# Tuning a minibinder against a bacterial gamma carbonic anhydrase family protein

Target sequence: MNDTLILPFGETRPRLDPTAFVAPGAVVVGDVTLGPESSLWFGAVVRGDEHPVVIGARTNIQDLTVCHETSWIGPLTIGDDVTVGHRAILHGCTIGDRCMIGMGAILLDGCEIGAESIVAAGAVVPERMIVPPRSLVAGVPAVVKRALTESDLKRITKAAKHYVERARVYAHFLK

Starting binder: MTFLEFYKMAFEKEKKQKAYAYRMYLEWRAKAEADPGSKELRRQMIKFYFKYELHKGRVEFLKRQIAEEERKARQ

Structure prediction before any mutation:
Amino acid sequence: MNDTLILPFGETRPRLDPTAFVAPGAVVVGDVTLGPESSLWFGAVVRGDEHPVVIGARTNIQDLTVCHETSWIGPLTIGDDVTVGHRAILHGCTIGDRCMIGMGAILLDGCEIGAESIVAAGAVVPERMIVPPRSLVAGVPAVVKRALTESDLKRITKAAKHYVERARVYAHFLK
Amino acid sequence: MTFLEFYKMAFEKEKKQKAYAYRMYLEWRAKAEADPGSKELRRQMIKFYFKYELHKGRVEFLKRQIAEEERKARQ
Repeated sequence: MNDTLILPFGETRPRLDPTAFVAPGAVVVGDVTLGPESSLWFGAVVRGDEHPVVIGARTNIQDLTVCHETSWIGPLTIGDDVTVGHRAILHGCTIGDRCMIGMGAILLDGCEIGAESIVAAGAVVPERMIVPPRSLVAGVPAVVKRALTESDLKRITKAAKHYVERARVYAHFLK
Repeated sequence: MTFLEFYKMAFEKEKKQKAYAYRMYLEWRAKAEADPGSKELRRQMIKFYFKYELHKGRVEFLKRQIAEEERKARQ
């Protein structure tokens, strides 16, 4: 029995690039777009029943992460080459390209994460917070701690590439 | 670009978005008041009111960040 649920919501249905990997136990509902070589991992939930959820190319949404939007804020948008760690909550937010979202982070309605940024594990990014590009953001409530170094940027790139490769391995063995 | 420069640019952009959303809210409010039975007109009115609130909140956030960055620069 296939444990993955890919469900329409009314007339809208998920649009998954043929190269995207969706692990067993993941749930995808409604107006959701998955870009090329993207991946949703075990138990992730992506629900586009109010506004679109757009997930870019080579972006990985790790185990048990929840992605949802609210009717009054607008779409949930996640760029390319983003790593979203385990058990995060992304709600009505915008994440730029080449970001890393630490495990257990919570990103609240209307916040924007500028490209090439890191949100530390367990951080809570408040509603409507705007994070400049190339920032390290941490804490509860989260604040911008410092600019990212070139080493930080390489770490982001490496993580995204790693998960593209891991998704290919899992897609092969789970056929 | 420094954080202060980024916040100032974002502040100007968000102010424009706030003003636009409020103008749209007023336009849809007028239409909804003229046709009180229309759920669609009310939905549009509410949508732009919340967009206005979103940008209003971002403007207030950016004001605080600009003040904080300017305070740091004086130290």

All structures and binding effects here, however plausible, are computed rather than measured.

## Variant 1

The predicted affinity conferred by Leu54Phe + Arg58Ile falls far below that of the starting binder, our current lead. In the lead, binder Leu54 rests against target Gly110 and Arg128. Its second-helix neighbor Arg58 forms a salt bridge with target Glu112, hydrogen-bonds to the Gly110 backbone and touches Arg128 and Ile130. Isoleucine can make neither polar interaction, which may be why no reliable complex emerges.

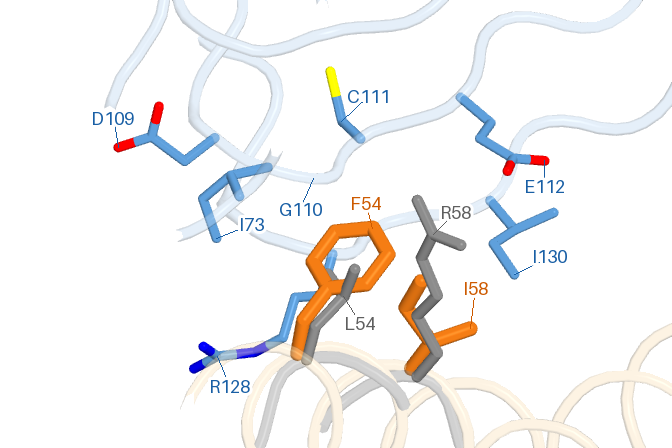
Leu54Phe + Arg58Ile overlaid on the lead's pose near target Gly110, Glu112 and Arg128, with old side chains gray, new ones orange and target residues blue. Throughout, dashed lines are the polar contacts of just the one model drawn; the text follows the consensus of the predictions, so the two can differ.

## Variant 2

Modeling suggests that Phe6Ile + Tyr7Met + Leu54Asp + Arg58Gly greatly loosens binding, leaving the binder's placement uncertain. On the lead's first helix, Phe6 covers target Ile130, Pro132 and Pro133, while Tyr7 meets Pro132. Aromatic rings stack well on proline, so removing both, along with Leu54 and Arg58, probably undermines both helices.

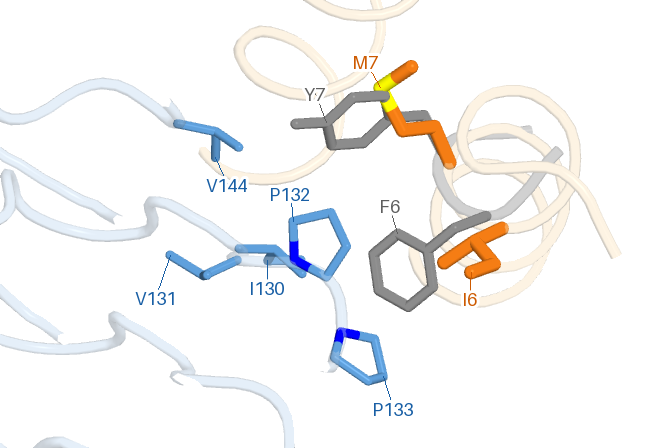
Phe6Ile + Tyr7Met overlaid on the lead's pose beside target Ile130, Pro132 and Pro133.

## Variant 3

Carrying Lys51Ala + Phe61Tyr, the binder roughly matches the current lead in predicted binding. Binder Lys51 only grazes target Trp72, so alanine gives up little. Tyr61 keeps phenylalanine's ring and its contacts with target Met129 and Ile130, and binder Phe6 picks up Val131. The lead stays.

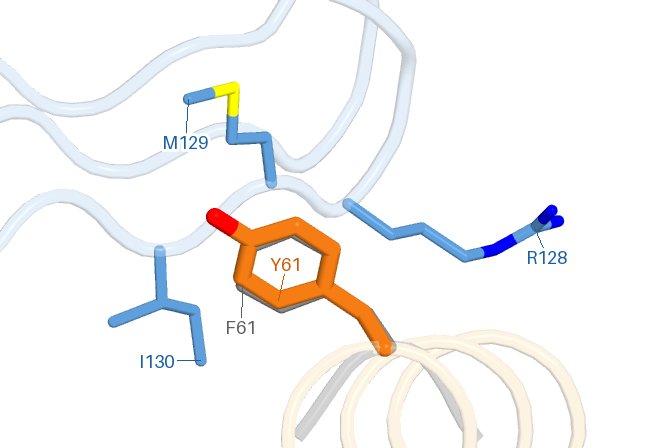
Phe61Tyr beside target Met129 and Ile130.

## Variant 4

Glu14Gln + Glu53Asp + Leu54Ile + Leu62Ile yields a weaker predicted binder. Yet binder Gln14 removes a like charge near target Glu112, Asp53 gains a salt bridge to Arg128, and Tyr7 gains a hydrogen bond to the Ile130 backbone. Ile54 trades target Gly110 for Ile73, and Ile62 still touches Ile130. These contacts do not explain the decline.

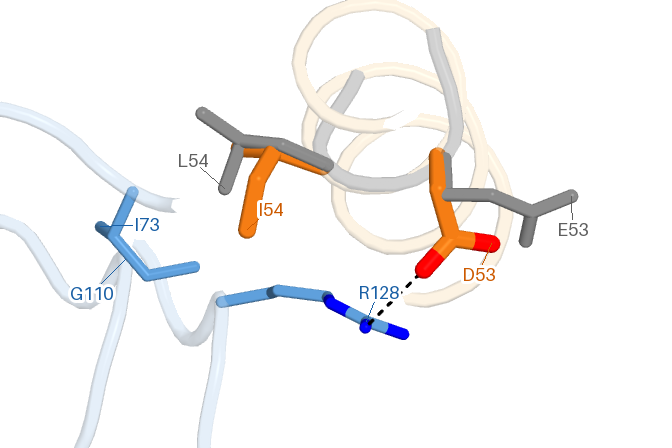
Leu54Ile + Glu53Asp near target Ile73, Gly110 and Arg128.

## Variant 5

Introduced into the current lead, Phe3Ile + Phe6Tyr + Phe50Tyr + Phe61Trp sharply loosens predicted binding. Binder Phe3 spans target Pro132, Val144 and Ala147, whereas the shorter isoleucine reaches only Val144. Tyr6 loses target Ile130, while Tyr50 and Trp61 keep their predecessors' partners. Thinner coverage by the first helix is a plausible cause.

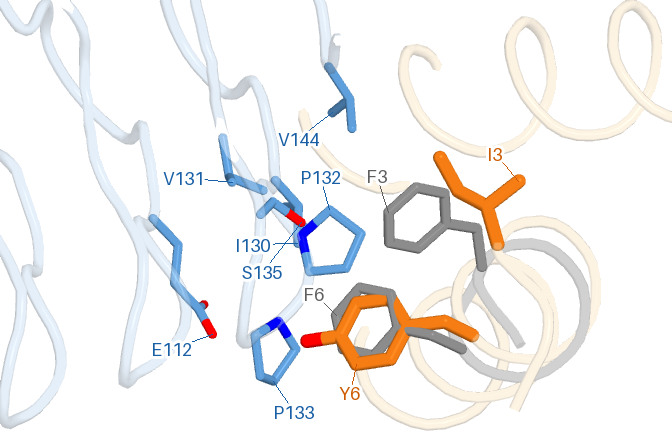
Phe6Tyr + Phe3Ile near target Ile130, Pro132 and Val144.

## Variant 6

The Phe50His + Val59Ala variant is predicted to bind more tightly than the current lead, and replaces it. Like phenylalanine, binder His50 lies against target Trp72, but with a smaller, more polar ring. Position 59 has no lasting target contact either way, and binder Glu14 leaves Ile130. The contacts reveal no clear cause, so neither mutation can take sole credit.

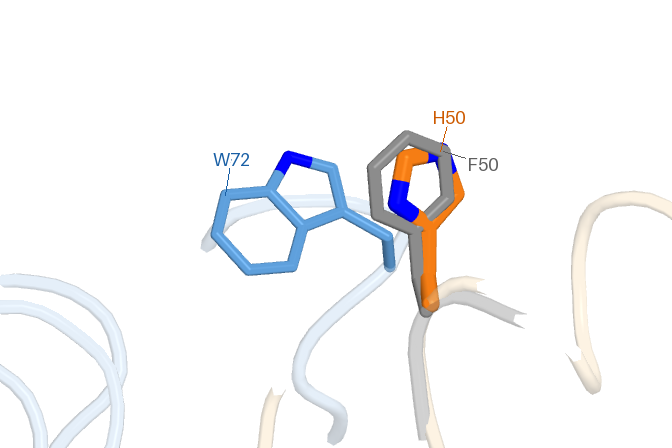
Phe50His against target Trp72.

## Variant 7

The computed affinity conferred by Phe3Leu + Phe6Asn + Leu54Phe + Leu62His trails the lead's by a wide margin, with no dependable binding geometry. Binder Phe6 and Leu62 both cover target Ile130 in the lead, and polar replacements should suit that oily surface poorly. Leucine also lacks the broad ring of Phe3, which in this lead touches target Arg146 too.

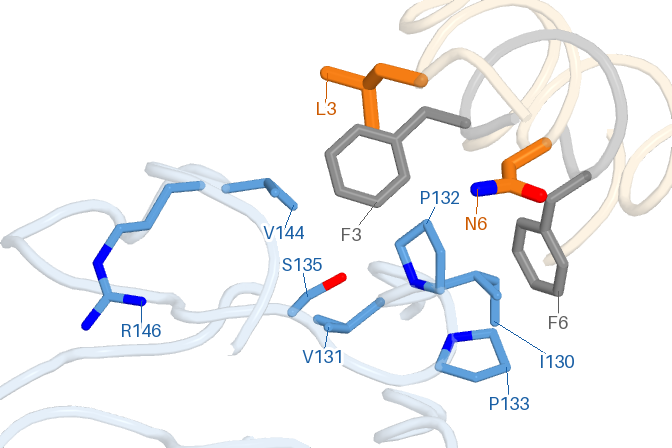
Phe3Leu + Phe6Asn near target Ile130, Pro132 and Val144.

## Variant 8

Modeling indicates that His50Trp + Leu54Tyr + Gly57Trp + Leu62Met severely loosens binding, and no trustworthy complex forms. Large rings arrive where the binder's second helix faces target Trp72, Gly110 and Arg128. Even Gly57, which has no side chain, brushes Arg128 in the lead, so crowding is a reasonable suspect.

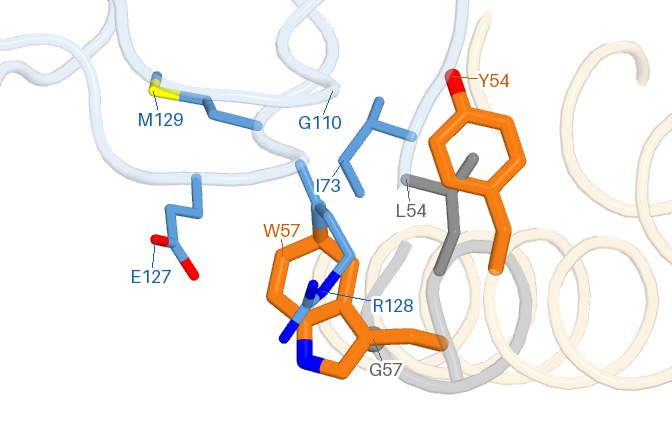
Leu54Tyr + Gly57Trp near target Gly110 and Arg128.

## Variant 9

With Arg58Gln + Glu60Asp, the binder underperforms the current lead in predicted binding. Binder Gln58 keeps the hydrogen bond to the target Gly110 backbone and still touches Arg128 and Ile130, but a neutral hydrogen bond replaces the Glu112 salt bridge. Since position 60 makes no sustained target contact, the missing positive charge is the likelier cause.

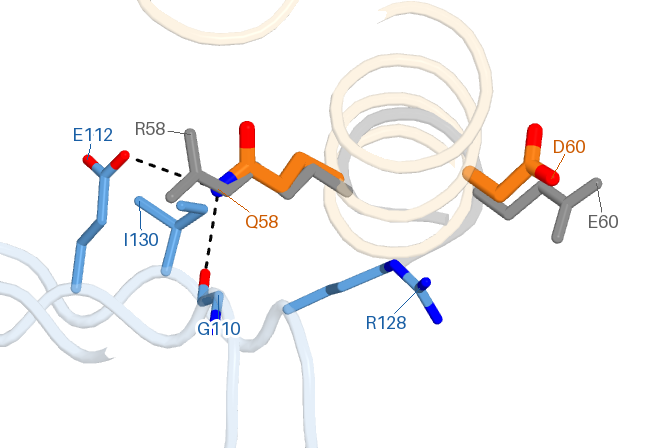
Arg58Gln + Glu60Asp with target Gly110, Glu112 and Arg128.

## Variant 10

Phe3Leu + His50Tyr + Leu54Val + Arg58Ile leaves a much weaker predicted binder with no settled position. Again, isoleucine cannot pair with target Glu112. Binder positions 3 and 54 also shrink, and valine and isoleucine are less at home in helices than the residues they replace. Any of these could contribute.

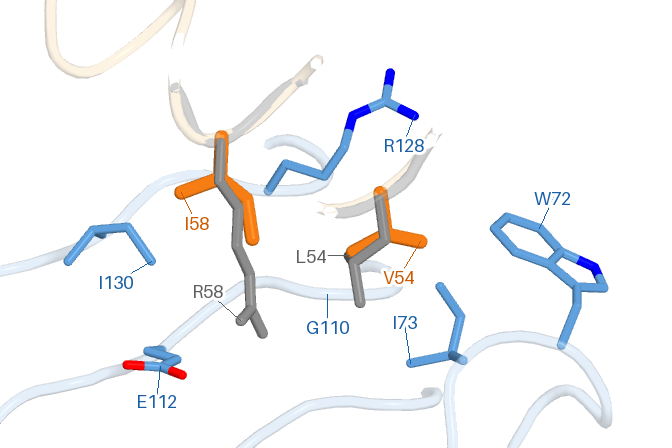
Arg58Ile + Leu54Val overlaid on the lead's pose near target Gly110, Glu112 and Arg128.

## Variant 11

Built into the current lead, Phe6Tyr + His50Phe + Leu54Ile + Phe61Tyr roughly preserves predicted binding. Binder Tyr6 loses target Ile130 and Arg58 nestles less against Glu112, but Ile54 adds Ile73 while keeping Gly110 and Arg128. Phe50 and Tyr61 retain the old contacts. These conservative swaps appear tolerable together, though gains may mask losses, and the lead stays.

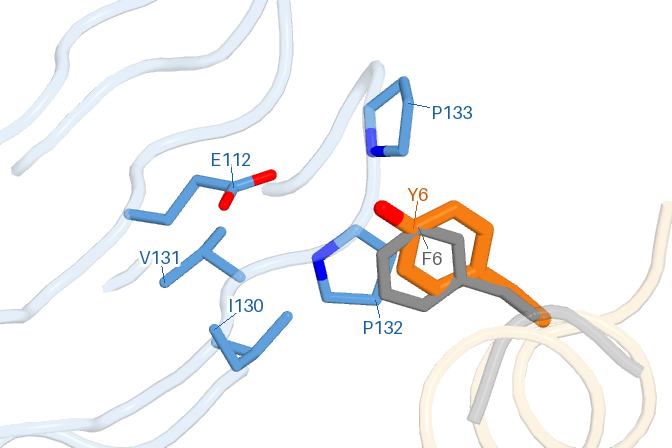
Phe6Tyr beside target Ile130, Pro132 and Pro133.

## Variant 12

The Phe3Met + Phe6Tyr + Arg58Met + Phe61Leu variant is expected to bind far less tightly than the lead, and finds no convincing fit. Methionine offers much of arginine's length but no charge for target Glu112. Binder positions 3 and 61 also lose their rings. Tyr6, tolerated in variant 11, is the least likely culprit.

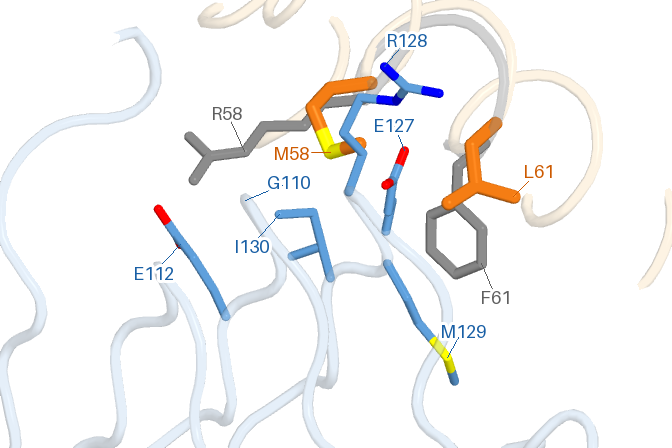
Arg58Met + Phe61Leu overlaid on the lead's pose near target Glu112, Met129 and Ile130.

## Variant 13

The predicted affinity conferred by Lys51Arg + Gly57Met lies well below the lead's. Binder Arg51 skims target Trp72 just as lysine does, while Met57 presses against Arg128. An added contact need not help: a side chain here may intrude on space that Arg128 needs, although Gly57Met is not tested alone.

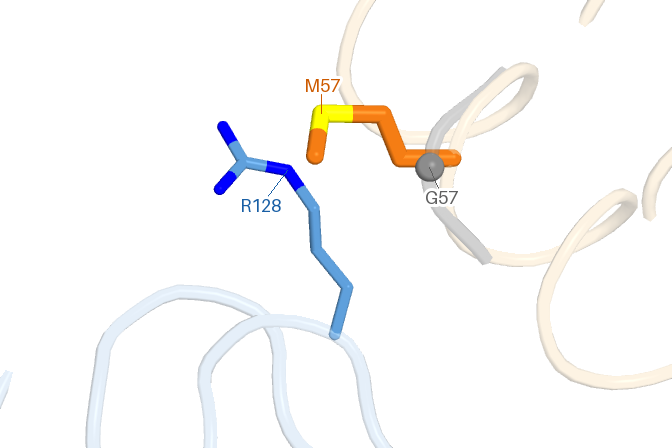
Gly57Met against target Arg128.

## Variant 14

Modeling suggests that Tyr7Ile + His50Asp + Lys51Glu + Gly57Asp drastically loosens binding, with no credible docked arrangement. The binder loses rings that meet target Pro132 and Trp72, and its second helix gains closely spaced negative charges. Asp57 could in principle pair with target Arg128, but any such benefit seems outweighed.

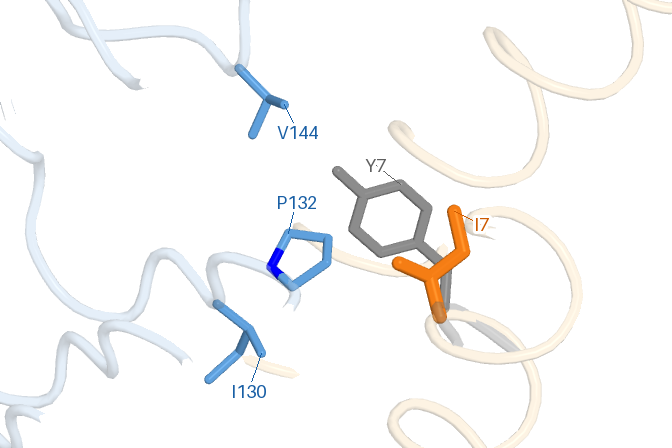
Tyr7Ile overlaid on the lead's pose beside target Pro132.

## Variant 15

Bearing Phe61Trp + Leu62Val, the binder falls short of the current lead in predicted binding. Binder Trp61 still meets target Met129 and Ile130, and Val62 still meets Ile130. Glu14 regains Ile130, while Arg58 sits less snugly against Glu112. That also happens in variant 11 without a net penalty, so the contacts leave this decline unexplained.

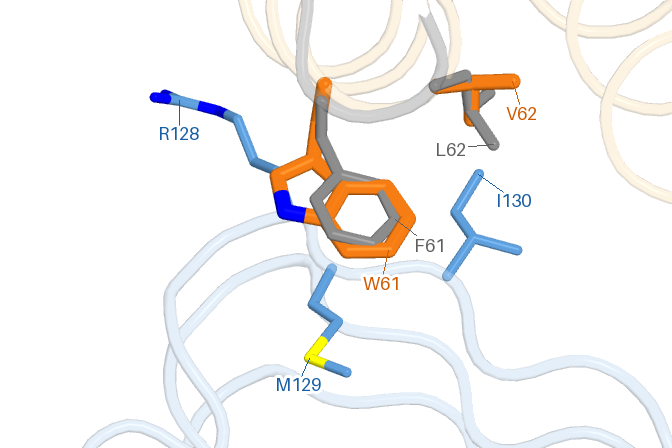
Phe61Trp + Leu62Val beside target Met129 and Ile130.

## Variant 16

His50Glu + Leu54Glu makes a far weaker predicted binder whose placement is unreliable. Binder His50 offers a ring to target Trp72, and Leu54 offers nonpolar surface to Gly110 and Arg128. Despite that arginine's positive charge, glutamates probably fit poorly because burying them means stripping away their water.

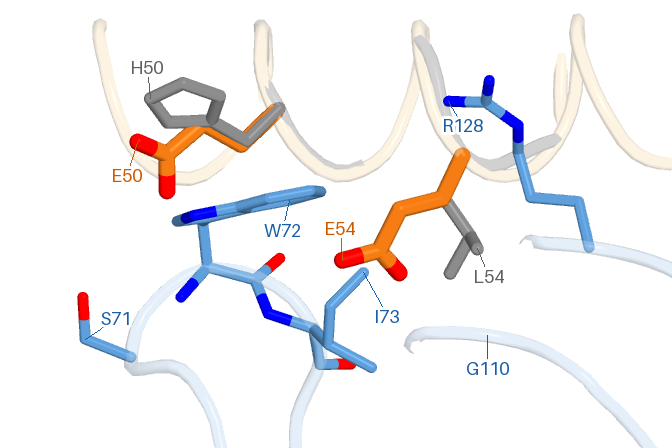
Leu54Glu + His50Glu overlaid on the lead's pose near target Trp72, Gly110 and Arg128.

## Variant 17

Placed in the current lead, Phe3Ile + Phe6Tyr loosens predicted binding. Binder Ile3 keeps target Pro132 but loses Val144, Arg146 and Ala147, and Tyr6 again loses Ile130. Leu54 gains target Ile73, while Arg58 eases off Glu112. Because variant 11 accommodates Tyr6, losing the Phe3 ring is the more probable cause.

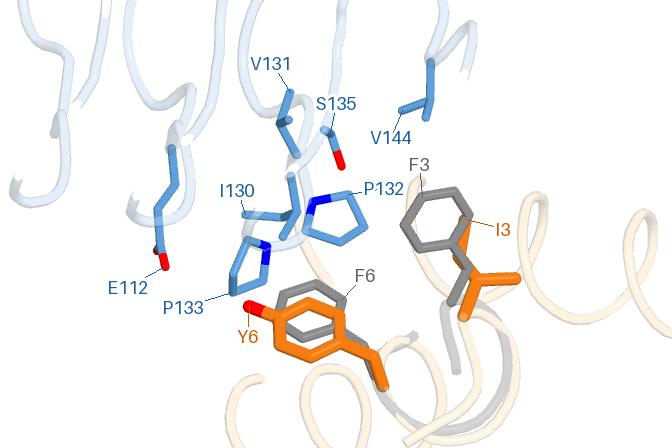
Phe6Tyr + Phe3Ile near target Ile130, Pro132 and Val144.

## Variant 18

The Leu41Tyr + Arg43His + Phe61Tyr + Lys63Ala variant is predicted to bind more tightly than the current lead, and takes its place. Binder His43 reaches target Trp72, which Arg43 does not engage. Tyr61 keeps Met129 and Ile130, Phe6 adds Val131, and positions 41 and 63 stay off the interface. Phe61Tyr also appears in variants with no net gain, so His43 is an attractive but unproven explanation.

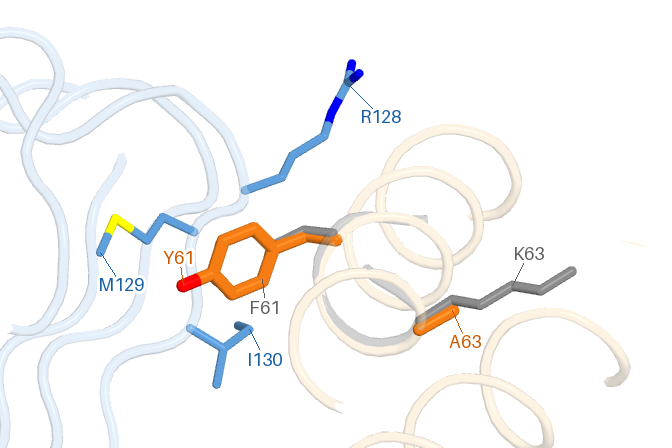
Phe61Tyr + Lys63Ala with target Arg128, Met129 and Ile130.

## The final design

Variant 18 is the best design overall and is predicted to bind better than the start, with a confidently modeled interface. It carries Phe50His + Val59Ala from variant 6 and Leu41Tyr + Arg43His + Phe61Tyr + Lys63Ala.

Final binder: MTFLEFYKMAFEKEKKQKAYAYRMYLEWRAKAEADPGSKEYRHQMIKFYHKYELHKGRAEYLARQIAEEERKARQ

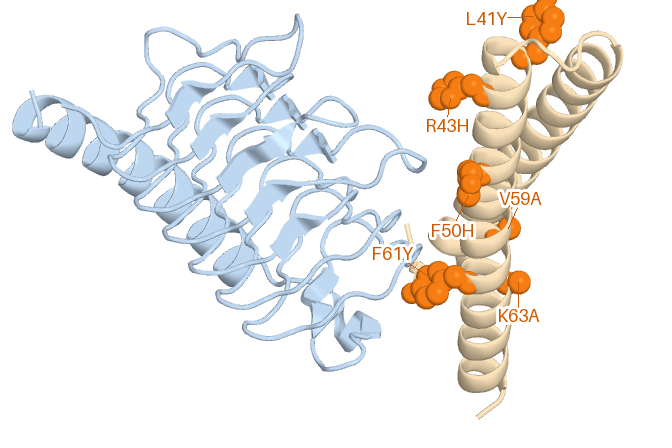
The whole final complex, with the target pale blue, the binder pale orange and side chains that differ from the start as orange spheres.

## What this target wants from a binder

On the binder's first helix, the predictions favor aromatic rings around target Pro132: Phe3 reaching the strand residues Val144, Arg146 and Ala147, Phe6 covering the loop from Ile130 to Pro133, and Tyr7 alongside. Tyrosine can be tolerated at position 6.

On the second helix, they favor Arg58 for its salt bridge to target Glu112 and hydrogen bond to the Gly110 backbone. Around it belong leucine or perhaps isoleucine at 54, glycine at 57, phenylalanine or tyrosine at 61, and Leu62 against target Ile130. Target Trp72 is met by binder His43, Ile46, Lys47 and His50, with phenylalanine also workable at 50.

The predictions disfavor replacing Phe3 or Arg58, adding a side chain at 57, placing large rings at 54 or tryptophan at 61, and putting acids at 50 or 54. Since every variant combines mutations, these preferences are inferences from recurring patterns.